The target is the Co2+/Mg2+ efflux protein ApaG from Saccharibacter.

Target sequence: MKAPPCYTATTHDVVVSVRTFWLEEHSTPEESQYAWLYHVVIDNGSSENLQLLSRSWTTLDANGQREDTQGLGVVGEQPFIAAKGQYQYTSGAELKTPTGFMKGLFHMIAPDSRQHFDITIPTVSLDSPHHGGLIH

Starting minibinder sequence: MSLQEIIKRMYKLMKKNGVKSEEDVKKLLEENYDDFKEDLDEEDFRILYSILIYILEYFFKKYQ

Backbone model:
């Protein structure tokens, strides 16, 4: 399987798509450090302009360790996403295990109506070829 | 060649060449474009570039 996994969730007219990329060269399995990059595409299919205010996310590693995080914006910005427009960004994730999951929400506002929305970020499986938990 | 494999190759090339700037990333992409141009559409290339800039800024330059 060579194509990067792609995960999608729809909330009303907003579609969030996430692609994950295992990064062997930045991972150190012998030190329980596993790294991925992920690329997010947010398609605003609505007739309203939206602004991304904040993000919350949860990771769950293979040992059952949960980490909850919340932050303003994404990659240091609170972007405006035009009606029928699109926004994309890349970020990274690290786990202490060779597999795990990530999920979350975008907290958005429609500035013209001042209505707030929680937009689902799809549950993403973070997988690596070190699946099975043994490292030599 | 898949996008995953291209990212892996470019990461290794960036590390080998001691890439330190966005201009270096652009040059490296340009030098290797012919090797994968038929494997990537315009959207895939945009994704690739976004990923390589993230690698530069967060993995090679440390956090800013």

None of these binders has been made or tested; their structures and binding effects are all predictions.

Q: In trial 1, is the binder change Q4->I + I51->M + Y54->K predicted to be deleterious to binding?

A: Yes, severely. Originally, Q4 in binder helix 1 hydrogen-bonds to the target's W22 backbone. In helix 3, I51 rests on target F21, and Y54 covers target L37 and T90 through G92. The variant cannot be placed reliably on the target, so no single mutation can be blamed.

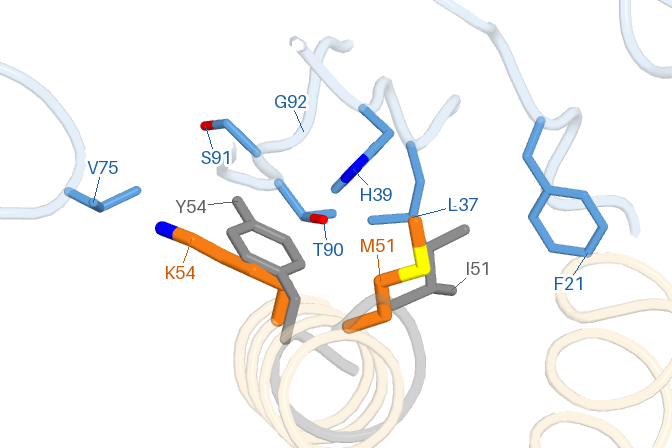
Y54->K and I51->M near target F21, L37 and T90 through G92, with old side chains gray, new ones orange and target residues blue. In every panel, a dashed line is a polar contact in that particular model; the discussion ignores those that don't recur across predictions.

Q: In trial 2, is E43->G + Y54->L + F59->N expected to keep, gain or lose binding?

A: It is likely to lose a great deal. These helix 3 mutations replace E43, which grazes target Q88, along with Y54 and F59, the latter lying against target L23, H26 and L37. No dependable complex emerges to explain the loss, though glycine may loosen the helix.

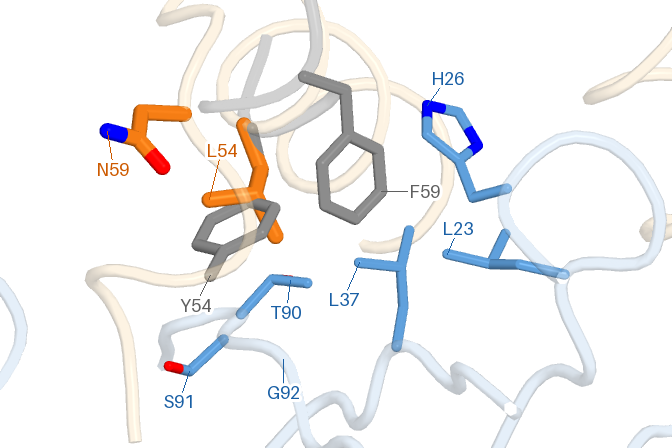
Y54->L and F59->N near target L23, H26, L37 and T90.

Q: In trial 3, does S50->Y tend to improve or spoil predicted binding?

A: It tends to spoil it. The helix 3 serine hydrogen-bonds to target T90, whereas tyrosine leans on target H39 and Q88. The added bulk apparently fails to make up for that short polar link.

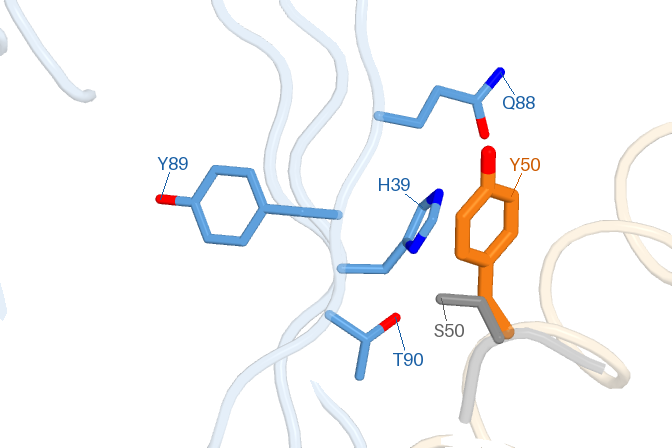
S50->Y near target H39, Q88 and T90.

Q: If K8->F + Y11->F is made in trial 4, does modelled binding suffer?

A: Yes, heavily. In helix 1, position 8 shifts from target E25 to W22 and E24. F11 keeps tyrosine's packing but lacks the hydroxyl to bond with target H26. Binder F59 also leaves target L37, while binder K15 gains a salt bridge to target E25. The missing hydrogen bond is a plausible cause, though neither mutation is isolated.

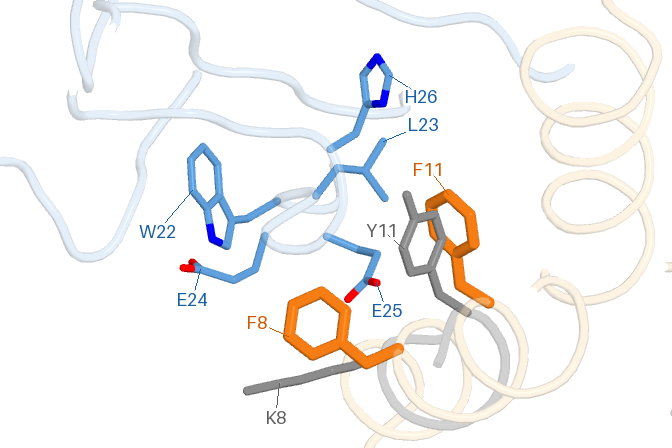
Y11->F and K8->F beside target W22 through H26.

Q: Briefly, how does I51->A + F59->L change predicted binding in trial 5?

A: It boosts it, and both mutations are carried forward. A51 gives up target F21 and only brushes L37 and T90, while L59 retains just target H26. Binder Y11 now also presses against that histidine. Smaller side chains on helix 3 may let the binder settle more comfortably, but their separate contributions are unknown.

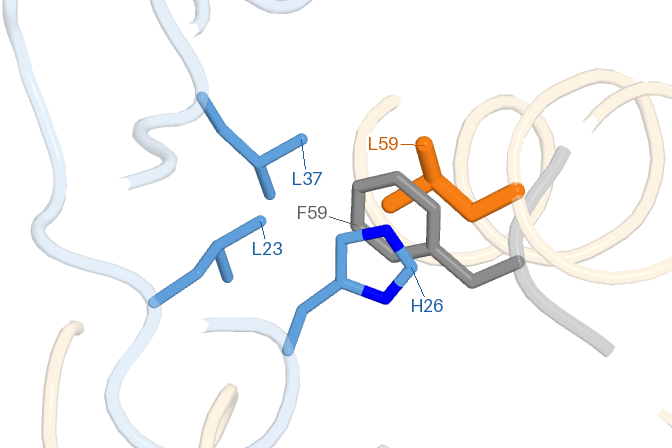
F59->L near target L23, H26 and L37.

Q: In trial 6, would adding S2->T + K12->H + F60->L to the best design so far strengthen binding?

A: No, it is predicted to weaken sharply. In helix 1, H12 trades lysine's salt bridge with target E25 for a hydrogen bond. Loop position 2 and helix 3 position 60 make no lasting target contact before or after. Among other shifts, binder K8 leaves target E25, and binder Y58 replaces L59 against target H26. These contacts do not readily explain so large a loss.

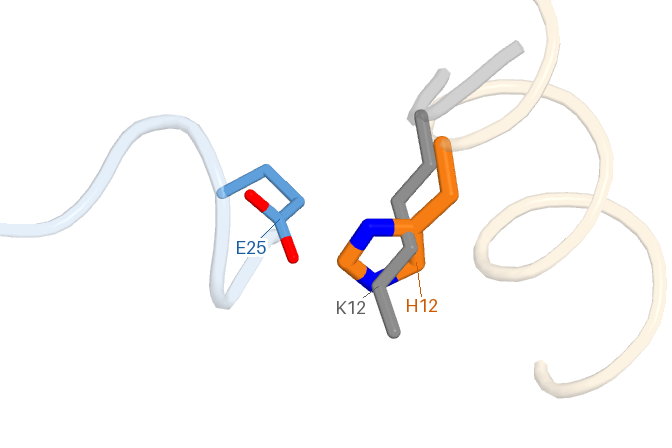
K12->H beside target E25.

Q: In trial 7, is K12->H alone deleterious to predicted binding?

A: No, it is roughly neutral and is not retained. Histidine still lies against target E25 and hydrogen-bonds to it, so the salt bridge seems dispensable. The previous loss therefore probably involves the other mutations.

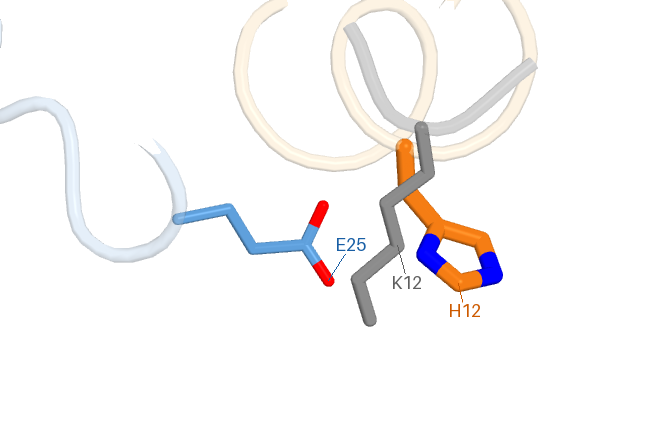
K12->H on its own, with target E25.

Q: Should the trial 8 variant, I7->V + K12->H, keep, gain or lose binding?

A: It is predicted to lose binding. H12 bonds to target E25 as before, and V7 in helix 1 still meets target F21. Since K12->H alone is neutral, I7->V is implicated: the shorter valine probably fits less snugly against the aromatic ring.

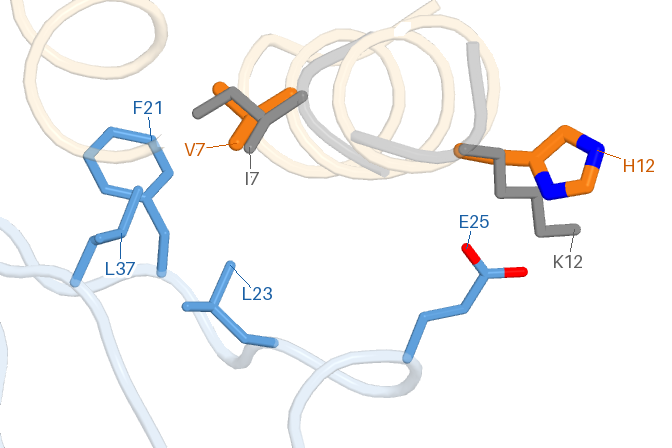
I7->V and K12->H near target F21, L23, E25 and L37.

Q: Does I55->D, in trial 9, tend to improve or spoil computed binding?

A: It spoils it badly. I55 in helix 3 sits against target L37, and the aspartate variant finds no convincing bound arrangement. Burying a charge against leucine is probably too costly.

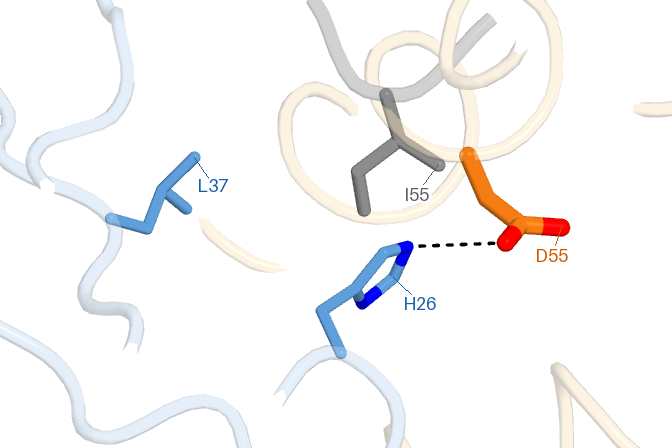
I55->D near target H26 and L37.

Q: With K8->N + K12->H + Y58->L in trial 10, would binding suffer?

A: No, it is predicted to improve, and all three mutations join the best design so far. Where K8 rests on target E25, N8 hydrogen-bonds to the target backbone at W22 and E24, a role that suits its amide. In helix 3, L58 gives up tyrosine's packing and backbone bond at target V75 and takes over target H26 from binder L59. H12 bonds to target E25. Positions 8 and 58 are the likelier contributors, but cannot be separated.

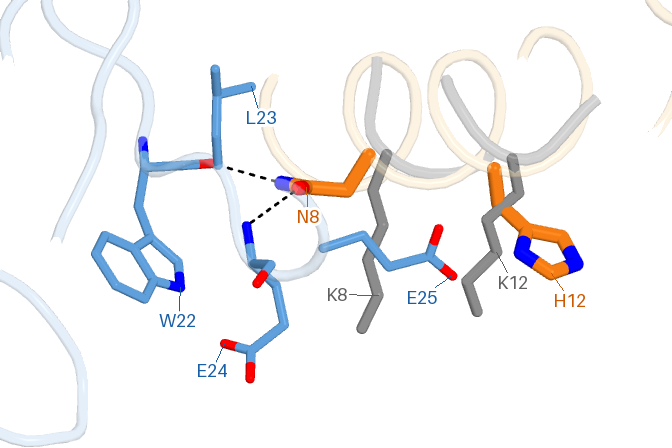
K8->N and K12->H beside target W22 through E25.

Q: What does L3->F + K15->Y + I55->T do to modelled binding in trial 11?

A: It erodes it greatly. In helix 1, F3 keeps target F21 and adds P4, while position 15 only skims target E25 either way. T55 nearly loses touch with target L37. As with aspartate, a polar residue at 55 may be the problem, although the other mutations could contribute.

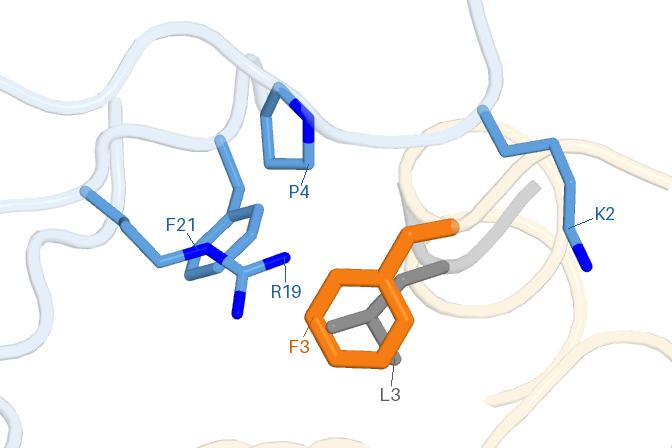
L3->F near target P4, R19 and F21.

Q: If the binder carries L40->I in trial 12, does binding get stronger?

A: No, it is expected to stay about the same, and the mutation is dropped. Neither side chain at this loop position consistently reaches the target.

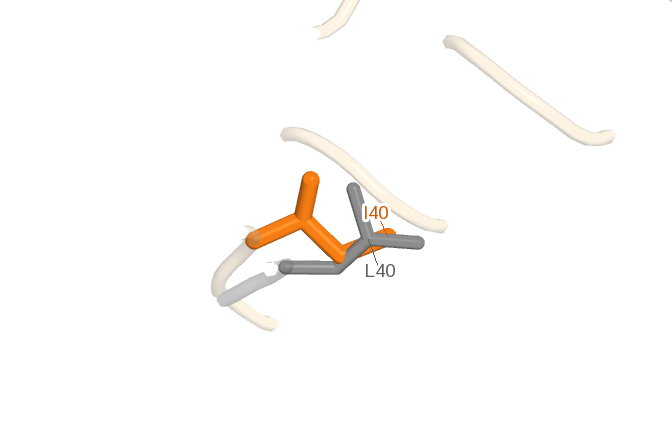
L40->I, with no target residue near enough to show.

Q: Is S2->T deleterious to predicted binding in trial 13?

A: No, it is about neutral and is not kept. The loop serine grazes target M1 and K2, and threonine makes no persistent contact. This casts suspicion on F60->L in trial 6, though the background differs and that mutation is not isolated.

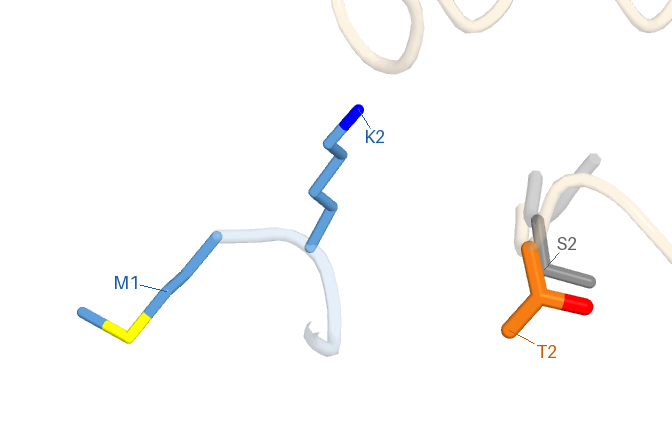
S2->T near target M1 and K2.

Q: In trial 14, is E5->I expected to keep, gain or lose binding?

A: It is likely to keep it, and the best design so far stands. Neither residue at this helix 1 position holds a target contact, so extra hydrophobicity presumably has nothing to act on.

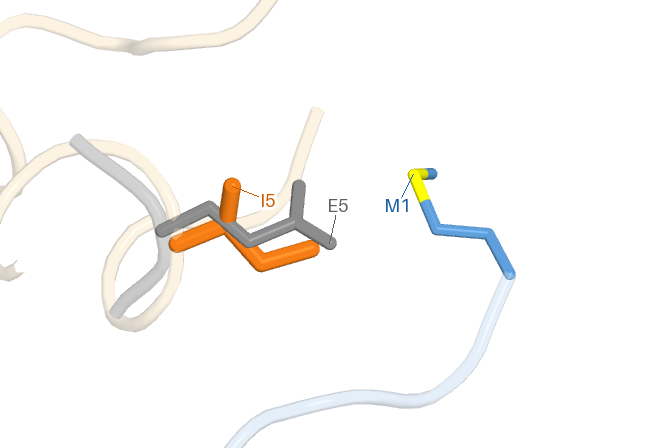
E5->I with target M1.

Q: In trial 15, does Y54->K tend to improve or spoil predicted binding?

A: It tends to improve it, and is carried forward. Lysine keeps the packing against target L37, T90 and S91, presumably through its long hydrocarbon stem, but loses tyrosine's contact and backbone bond with target G92. The contacts do not explain the gain. The same mutation appears in trial 1, so that loss likely reflects its companions or the earlier background.

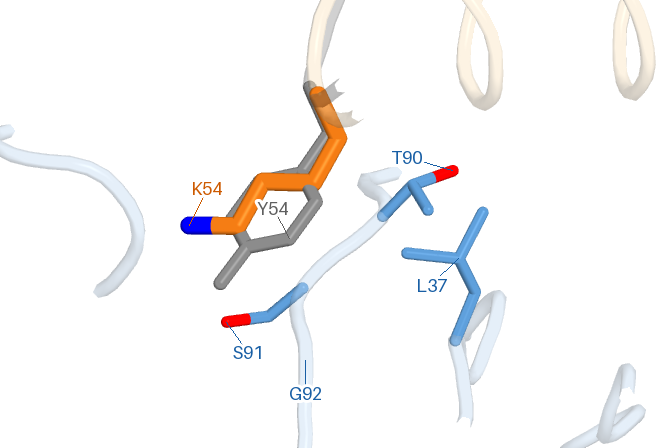
Y54->K near target L37, T90, S91 and G92.

Q: If N8->E + E43->T + S50->K is made in trial 16, does computed binding suffer?

A: Yes, it suffers. E8 touches target E24 without asparagine's backbone bonds, and T43 loses faint contacts with target V41 and Q88. K50 abandons the hydrogen bond to target T90 to lie against Q88, and binder K54 also leaves target T90. The lost hydrogen bonds may outweigh a new salt bridge from binder K15 to target E25.

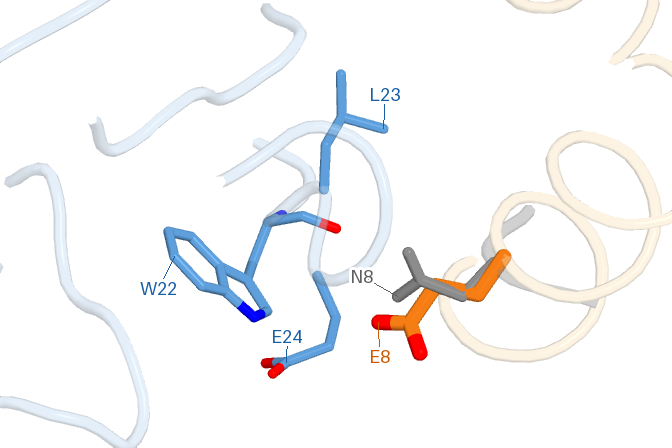
N8->E beside target W22, L23 and E24.

The best design overall comes from trial 15 and carries K8->N + K12->H + I51->A + Y54->K + Y58->L + F59->L. It is predicted to bind far better than the starting design, with a confidently modelled interface.

Final sequence: MSLQEIINRMYHLMKKNGVKSEEDVKKLLEENYDDFKEDLDEEDFRILYSALIKILELLFKKYQ

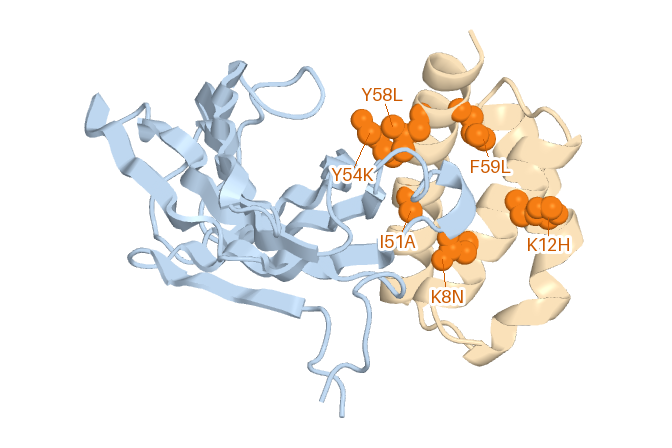
The final complex, with the target pale blue, the binder pale orange and side chains that differ from the start as orange spheres.

Against ApaG, the predictions favor a hydrophobic interface on binder helices 1 and 3, supported by well-placed hydrogen bonds. Binder L3, I7 and I47 cover target F21, with isoleucine preferred to valine at 7. Target L37 suits a nonpolar I55 beside K54, which outperforms tyrosine. The smaller A51 and L59 are favored as a pair, and L58 meets target H26.

The favored polar contacts run from the binder's Q4 and N8 amides to the target backbone, from Y11 to target H26, and from S50 to target T90, with D44 forming a salt bridge to target R19. Either histidine or lysine at 12 serves target E25. The predictions argue against a bulky residue at 50 or a polar one at 55 and, less certainly because these come in combinations, against removing Y11's hydroxyl or replacing N8 or F60. The mutations tried at peripheral binder positions 2, 5 and 40 offer no predicted gain.